An exposed sheet poses a chemical problem for a helical binder: it must cover aromatic rings while giving the charged groups beside them a partner or access to water. The target here, a VOC domain-containing protein from an Actinomycetes bacterium, presents such a mixed surface of strands and loops.

Target sequence: MSVSRQSQESLTVSARPTFREPFPILYVGDVQRSIRFYTESLGFEVSYRWPSEGETAFAFLELDPLGIAVSRRRPEHEGRDFELCLYTDDADRAAAQLREAGADEVQPPRDEPWGERRTYLRDPDGSLVHIAQSQ

Starting design, an 84-residue minibinder: ESEEERERRRRLLEEMMERFRRQALEIFRRAARDGDFDGFTFDLDGMYPPLRRFFRDNGADRETRKEYTRKFQRFMQEAMRRLQ

Modelled complex:
Amino acid sequence: MSVSRQSQESLTVSARPTFREPFPILYVGDVQRSIRFYTESLGFEVSYRWPSEGETAFAFLELDPLGIAVSRRRPEHEGRDFELCLYTDDADRAAAQLREAGADEVQPPRDEPWGERRTYLRDPDGSLVHIAQSQ
Amino acid sequence: ESEEERERRRRLLEEMMERFRRQALEIFRRAARDGDFDGFTFDLDGMYPPLRRFFRDNGADRETRKEYTRKFQRFMQEAMRRLQ
């Protein structure tokens, strides 16, 4: 790139962020039942669970290249069967550009205790979309 | 691939796992201080996707990924036990 136009746009948050590695978080009533279904009926493999002993509340399931999470449904999830998570290279820029496009921002970008910078927005139908930057 | 490259990758994995362990401890201490175990559980759920991504970005093979994930889960379980 030899034209200065792109350099100026980079300085003003004009560069388009990338989005990658989407996965759904499914809210379920019984995580162990869901694990059995996905592993026994569909061939997924459990790559992570928490707690690792006792009653599991969260599991990540892999059927390469697909990953899905299952999480115990809580009251704050009322009315939702799932949420979508995507990764980005720049959460601040992504949030700014989505706000300009009219997306409904639920939470501006902030650092989370687990080492991600996340923003949450609703799509035009109100579904929650998590956009995360690894730090 | 050289032995030097493999050793550098292993050192990077160990450094990243230490960061994840510190982050987990911070989450546990905050949950204990605030008495908010519902938020505590969700925060720990949020730690696996970044770890999964780190493994993929750095070419960790299946056995290495399983080894580090088991160690991390044991660490978290022990830390949680000490809070109770």

The binder's second helix lies across the site, supported by the first and third. All structures and binding outcomes here are computed, with none measured by experiment.

## Trial 1: Four positions

T41R, D43F and R53Q in helix 2, with Q73W in helix 3, make the design far less likely to bind, by the model. No reliable pose emerges. Originally, binder Thr41 grazes target Arg74, binder Asp43 rests on target Trp114, binder Arg53 pairs with target Glu21, and binder Gln73 hydrogen-bonds to the target's Arg49 backbone. Lost polar bonds or added bulk could be responsible.

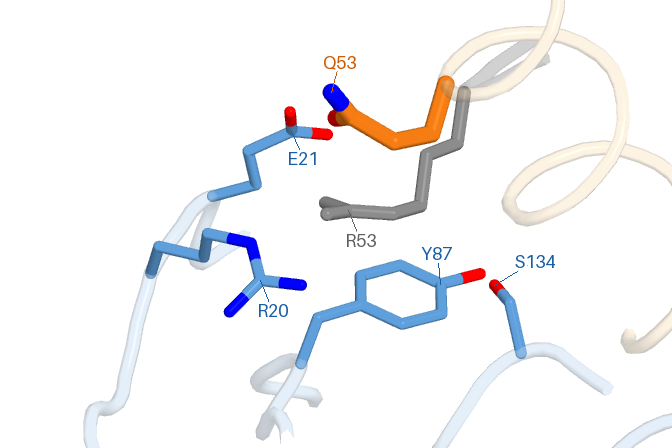
Binder R53Q, laid onto the earlier design's pose, with target Arg20, Glu21, Tyr87 and Ser134; old side chains are gray, new ones orange and target residues blue. The close-ups each come from a single predicted structure, whose polar contacts are dashed; only those that persist from model to model count as bonds in the text.

## Trial 2: Positions 46 and 52

With G46R and R52L in helix 2, predicted affinity falls sharply, leaving no dependable pose. Binder Gly46 makes a backbone hydrogen bond to target Trp114, while binder Arg52 lies on target Phe60 and forms a salt bridge with target Glu62. Leucine cannot keep that bridge, and arginine may fit poorly at 46, but the effects are not separated.

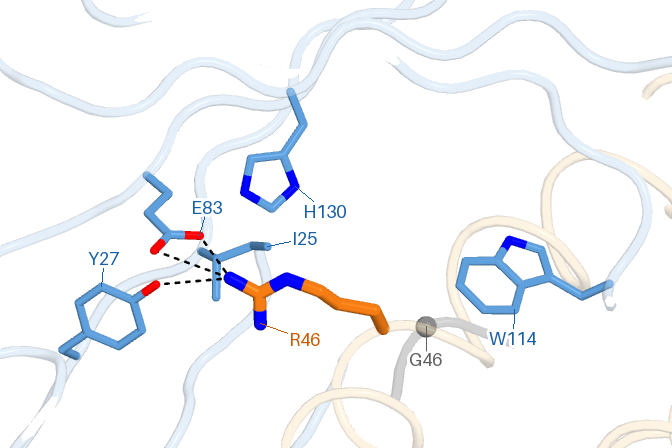
Binder G46R with target Ile25, Tyr27, Glu83, Trp114 and His130.

## Trial 3: Two aspartates

D45N and D57R, both in helix 2, come out ahead in the prediction. Binder residue 45 gives up a salt bridge to target Arg74, but as asparagine it hydrogen-bonds to target Tyr48 and touches that ring, Trp50 and Phe58. A neutral amide plausibly suits these aromatic surroundings better than a carboxylate. At binder position 57, repulsion from target Glu21 becomes a salt bridge, although target Arg20 now presents a like charge. Either change could drive the gain, and both carry forward.

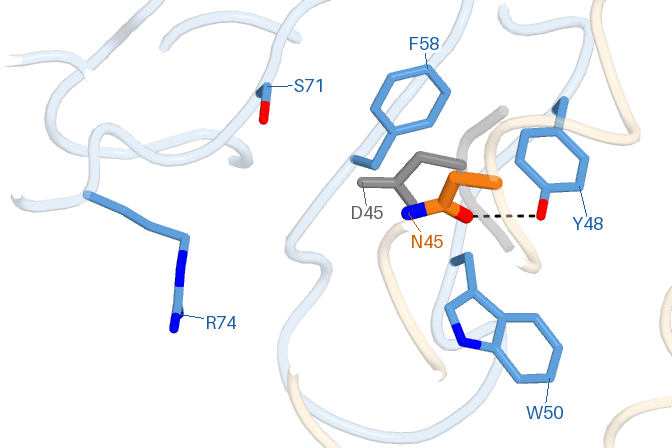
Binder D45N with target Tyr48, Trp50, Phe58, Ser71 and Arg74.

## Trial 4: Position 46

G46Q is favored by the calculation and joins the best design so far. In this background, binder Gly46 only brushes target Trp114 and Glu116. Glutamine lies against the tryptophan and hydrogen-bonds to target Arg118. There is evidently room for a side chain, and a neutral one probably suits that positive neighbor better than the arginine of trial 2.

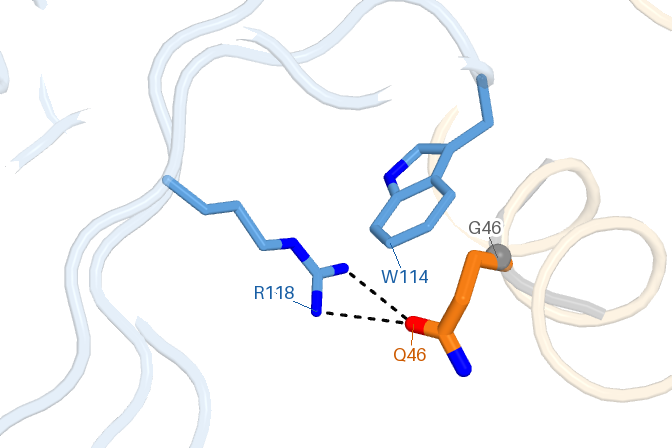
Binder G46Q with target Trp114 and Arg118.

## Trial 5: Position 51

L51R, in helix 2, is computed to be strongly unfavorable. The model finds no convincing pose, although binder Leu51 has no lasting contact with the target to lose. The contacts do not explain this result.

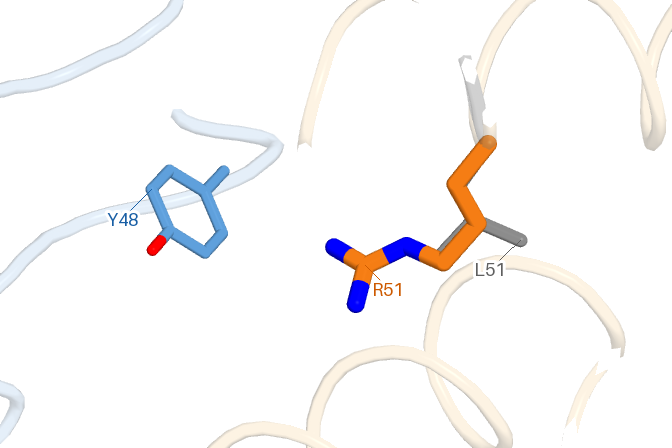
Binder L51R with target Tyr48.

## Trial 6: Position 41

T41D leaves predicted affinity about level and is not kept. Binder Thr41 skims target Trp50, and the aspartate skims target Arg74 without forming a salt bridge. The position seems too peripheral for the new charge to count for much.

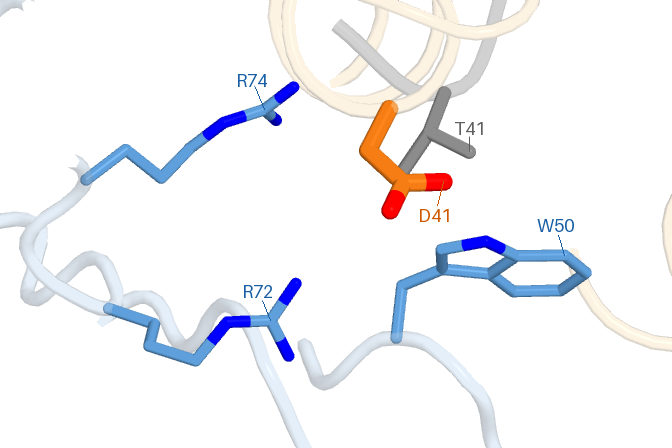
Binder T41D with target Trp50, Arg72 and Arg74.

## Trial 7: Three rings and a lysine

D38Y, R52Y, R53K and M76F together come out far behind in the prediction. Binder Tyr38 still touches target Arg74 and binder Tyr52 hydrogen-bonds to target Glu62, but both salt bridges are gone. Binder Lys53 bonds to the target's Glu21 backbone instead of pairing with its charge. In helix 3, binder Phe76 contacts target Trp50 as methionine does. The lost charge pairs are a plausible shared cause.

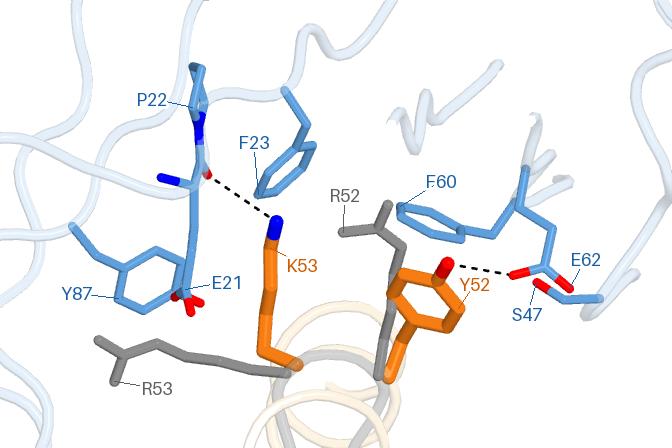
Binder R53K and R52Y with target Glu21, Pro22, Phe23, Ser47, Phe60, Glu62 and Tyr87.

## Trial 8: All three helices

The calculation heavily disfavors R30M, D43K, R52E and M76V as a set. Binder Met30 settles on target Pro113, while binder Lys43 and Val76 retain contact with target Trp114 and Trp50, respectively. Binder Glu52, however, puts a negative charge beside target Glu62. This switch from attraction to repulsion is the clearest suspect, though binder Tyr48 also loses its hydrogen bond to target Ser47.

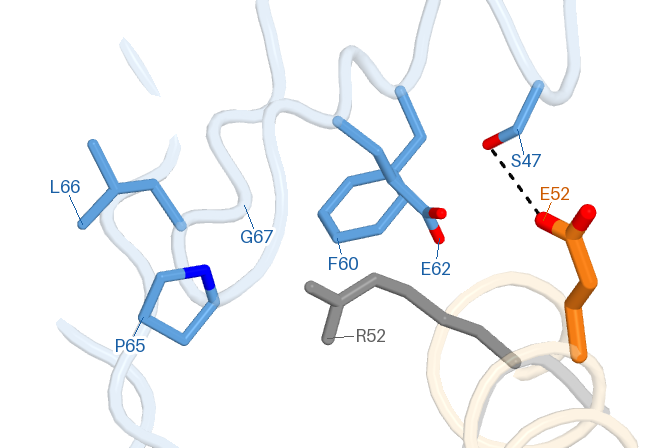
Binder R52E with target Ser47, Phe60, Glu62, Pro65, Leu66 and Gly67.

## Trial 9: Position 76

With M76L, the design is about as likely to bind as before, by the model. The binder's leucine covers target Trp50 much as methionine does, suggesting that either nonpolar side chain serves. Nearby contacts shift in both directions, and Met76 stays in the best design so far.

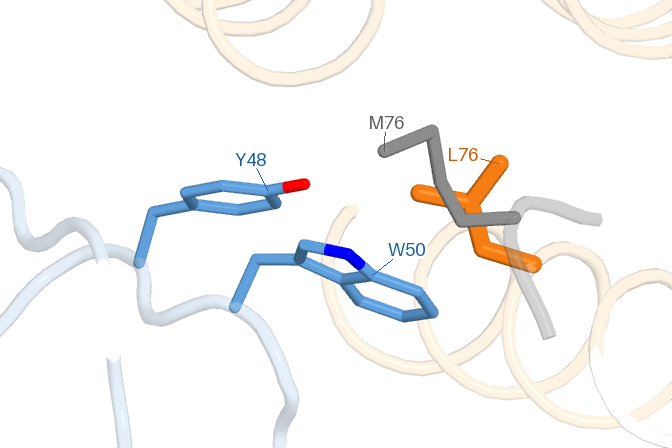
Binder M76L with target Tyr48 and Trp50.

## Trial 10: Helices 2 and 3

Predicted affinity rises with D43M, L51R, R53A and M76V, and all four carry forward. Binder Met43 spans target Pro113 and Trp114, a nonpolar patch that should suit it better than aspartate. Binder Ala53 still touches target Glu21 and Tyr87, shedding arginine's polar bonds but also its repulsion from target Arg20. Binder Val76 stays on target Trp50, and binder Arg65 gains a salt bridge to target Glu62.

Binder Arg51 only grazes target Tyr48. Why the model accepts it here, having strongly disfavored it alone, is unclear, and no single change can be credited.

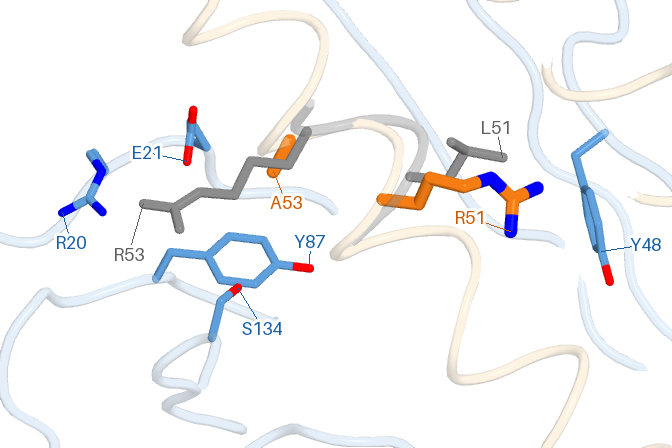
Binder R53A and L51R with target Arg20, Glu21, Tyr48, Tyr87 and Ser134.

## Trial 11: Positions 23, 47, 48 and 77

Q23I, M47V, Y48L and Q77E are computed to be very unfavorable together, with no trustworthy pose. In the best design so far, binder Gln23 and Met47 contact target Trp114, and binder Gln77 hydrogen-bonds to target Ser52. Binder Tyr48 hydrogen-bonds to target Ser47 and nestles against target Tyr48 and Phe60. Leucine offers neither ring nor hydroxyl, a likely cost, though the other changes may contribute.

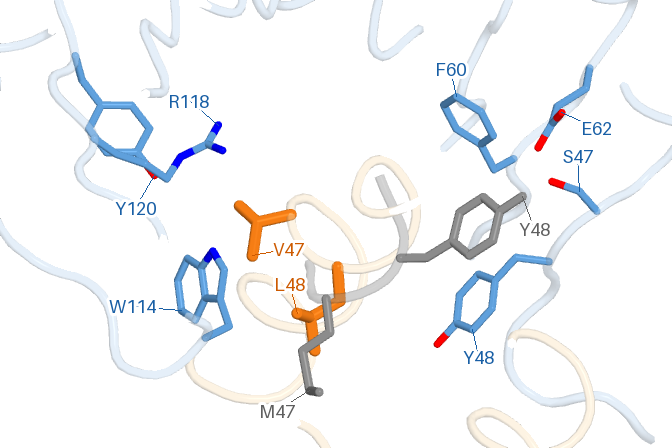
Binder Y48L and M47V with target Ser47, Tyr48, Phe60, Glu62, Trp114, Arg118 and Tyr120.

## Trial 12: Positions 45, 50, 62 and 65

N45S, P50F, R62K and R65N send predicted affinity steeply down. Binder Ser45 keeps target Phe58 but loses target Tyr48 and Trp50, and binder Asn65 abandons the salt bridge to target Glu62. Binder Lys62 preserves the pairing with target Glu45. Binder Phe50 reaches beyond target Glu116 to Gly115 and Ser134, yet this wider contact does not rescue the set. The losses at 45 and 65 may outweigh it, or the ring itself may fit badly.

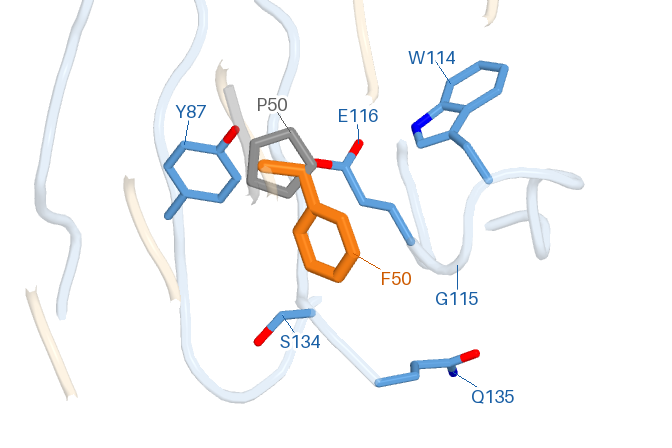
Binder P50F with target Tyr87, Trp114, Gly115, Glu116, Ser134 and Gln135.

## Trial 13: Positions 41 and 52

Combining T41D with R52F makes binding much less likely, by the model, and no pose is well supported. Phenylalanine could cover target Phe60 but cannot replace binder Arg52's salt bridge to target Glu62. Since T41D was neutral in an earlier background, R52F is the likelier cause.

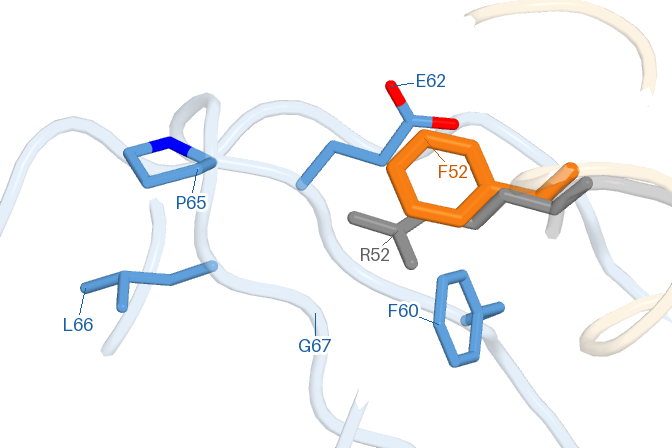
Binder R52F with target Phe60, Glu62, Pro65, Leu66 and Gly67.

## Trial 14: Positions 23 and 41

Q23I and T41D come out roughly even in the prediction and are not adopted. In helix 1, binder Ile23 stays on target Trp114 but loses glutamine's hydrogen bond to the target's Pro113 backbone. Binder Asp41 gains a hydrogen bond to target Trp50. The two may offset each other, or neither may matter much.

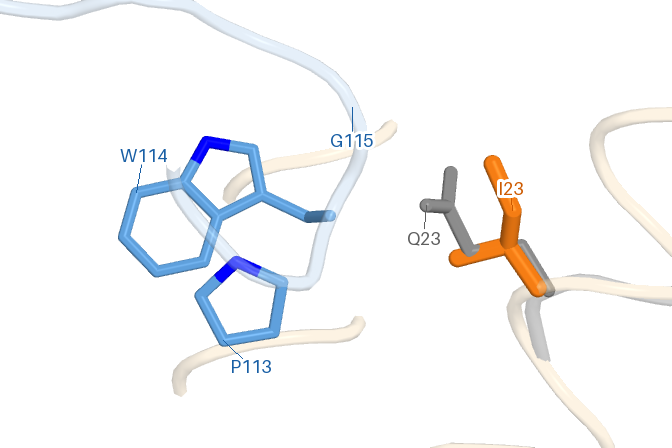
Binder Q23I with target Pro113, Trp114 and Gly115.

## Trial 15: Positions 41 and 47

T41D paired with M47A is strongly disfavored by the calculation. Binder Asp41 again bonds to target Trp50, and binder Ala47 still touches target Trp114. Given the earlier tolerance of T41D, the loss probably comes from alanine's methyl covering less of the tryptophan than methionine does.

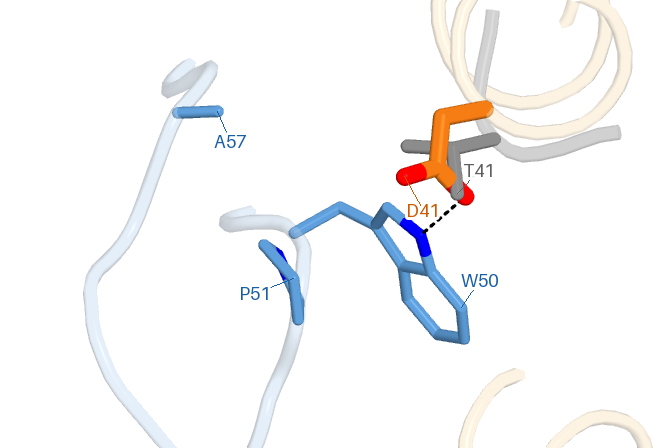
Binder T41D with target Trp50, Pro51 and Ala57.

## Trial 16: Positions 48, 57, 62 and 77

Y48W, R57Y, R62K and Q77L fall far behind in the prediction, without a credible pose. Tryptophan is bulkier than binder Tyr48 and lacks its hydroxyl, so it may fit poorly by target Ser47 and Phe60. Leucine cannot make binder Gln77's hydrogen bond to target Ser52. Binder Arg57, against target Arg20, and binder Arg62, paired with target Glu45, are also replaced, so the cause remains open.

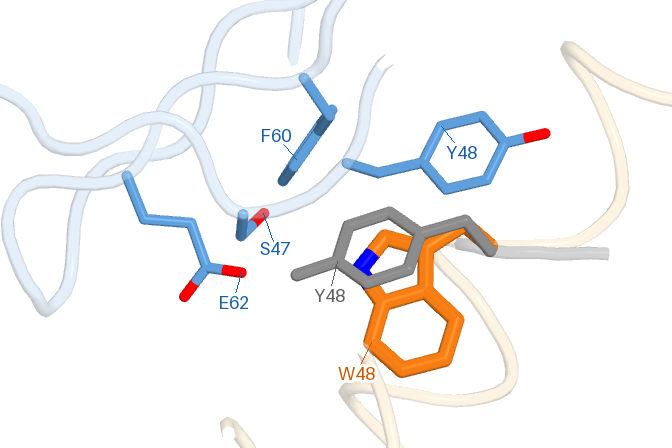
Binder Y48W with target Ser47, Tyr48, Phe60 and Glu62.

## Trial 17: Position 49

P49L alone causes a large fall in predicted affinity, and the pose becomes uncertain. Binder Pro49 sits against target Phe23 and Phe60, its backbone hydrogen-bonded to target Tyr87. Leucine is also nonpolar, so the preference probably reflects proline's compact ring or its constraint on the backbone.

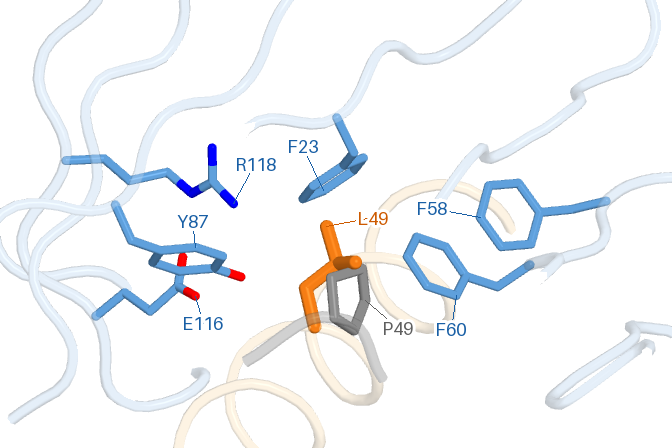
Binder P49L with target Phe23, Phe58, Phe60, Tyr87, Glu116 and Arg118.

## Trial 18: Position 48

Y48I is computed to be highly unfavorable and yields no reliable pose. Isoleucine cannot hydrogen-bond to target Ser47 or offer a flat face to target Tyr48 and Phe60. Together with the leucine and tryptophan variants, this isolated change suggests that the site needs the particular shape and chemistry of binder Tyr48.

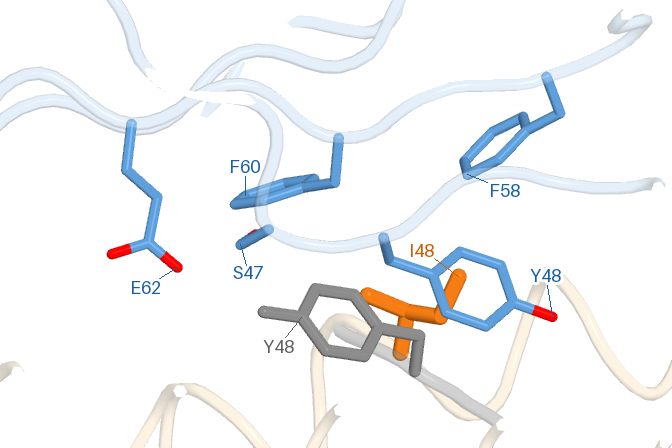
Binder Y48I with target Ser47, Tyr48, Phe58, Phe60 and Glu62.

## Trial 19: Position 50

P50A comes out behind in the prediction and is not kept. Binder Ala50 retains contact with target Glu116 and adds a backbone hydrogen bond to target Tyr87, but binder Asn45, Gln73 and Gln77 all slip off target Trp50. The proline may help set the binder's angle on the sheet, which would also fit the phenylalanine variant's lost contacts in trial 12.

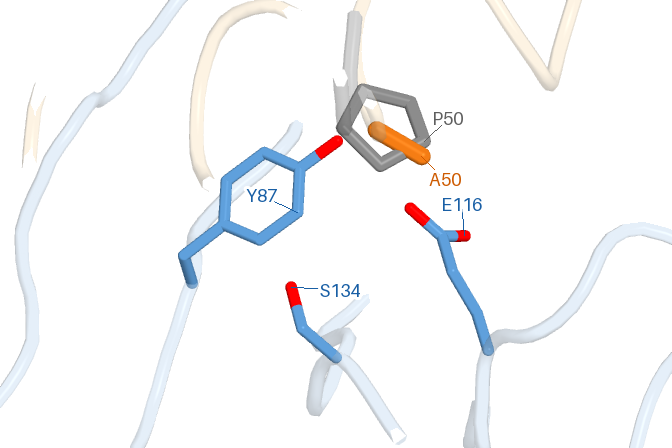
Binder P50A with target Tyr87, Glu116 and Ser134.

## What the target wants

The best design overall comes from trial 10 and carries D43M, D45N, G46Q, L51R, R53A, D57R and M76V. It has a confidently modelled interface and is far more likely to bind than the start, by the model.

Final sequence: ESEEERERRRRLLEEMMERFRRQALEIFRRAARDGDFDGFTFMLNQMYPPRRAFFRRNGADRETRKEYTRKFQRFVQEAMRRLQ

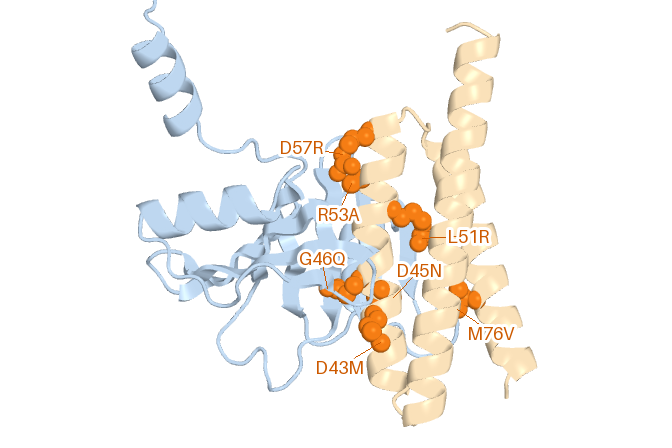
The whole final complex, with the target pale blue, the binder pale orange and side chains that differ from the start as orange spheres.

The predictions favor a closely fitted core in the binder's second helix: Tyr48 against target Ser47, Tyr48 and Phe60, Pro49 against target Phe23 and Phe60, and Pro50 beside target Glu116. A single substitution at any of these lowers predicted affinity.

Around the target's tryptophans, they favor nonpolar chains and neutral amides. Binder Met43, Gln46 and Met47 cover target Trp114, with G46Q the only gain isolated to one change. Binder Leu44, Asn45, Gln73, Val76, Gln77 and Met80 surround target Trp50. Binder positions 23, 41 and 76 appear to allow some variation.

At the acidic edge, they favor positive charge, with binder Arg52 and Arg65 meeting target Glu62 and binder Arg62 meeting target Glu45. Every variant lacking Arg52 is strongly disfavored, although each carries other changes too.

The calculations argue against removing that charge, shrinking binder Met47, adding Arg51 on its own, or replacing the binder's central tyrosine and prolines merely to offer more hydrophobic surface.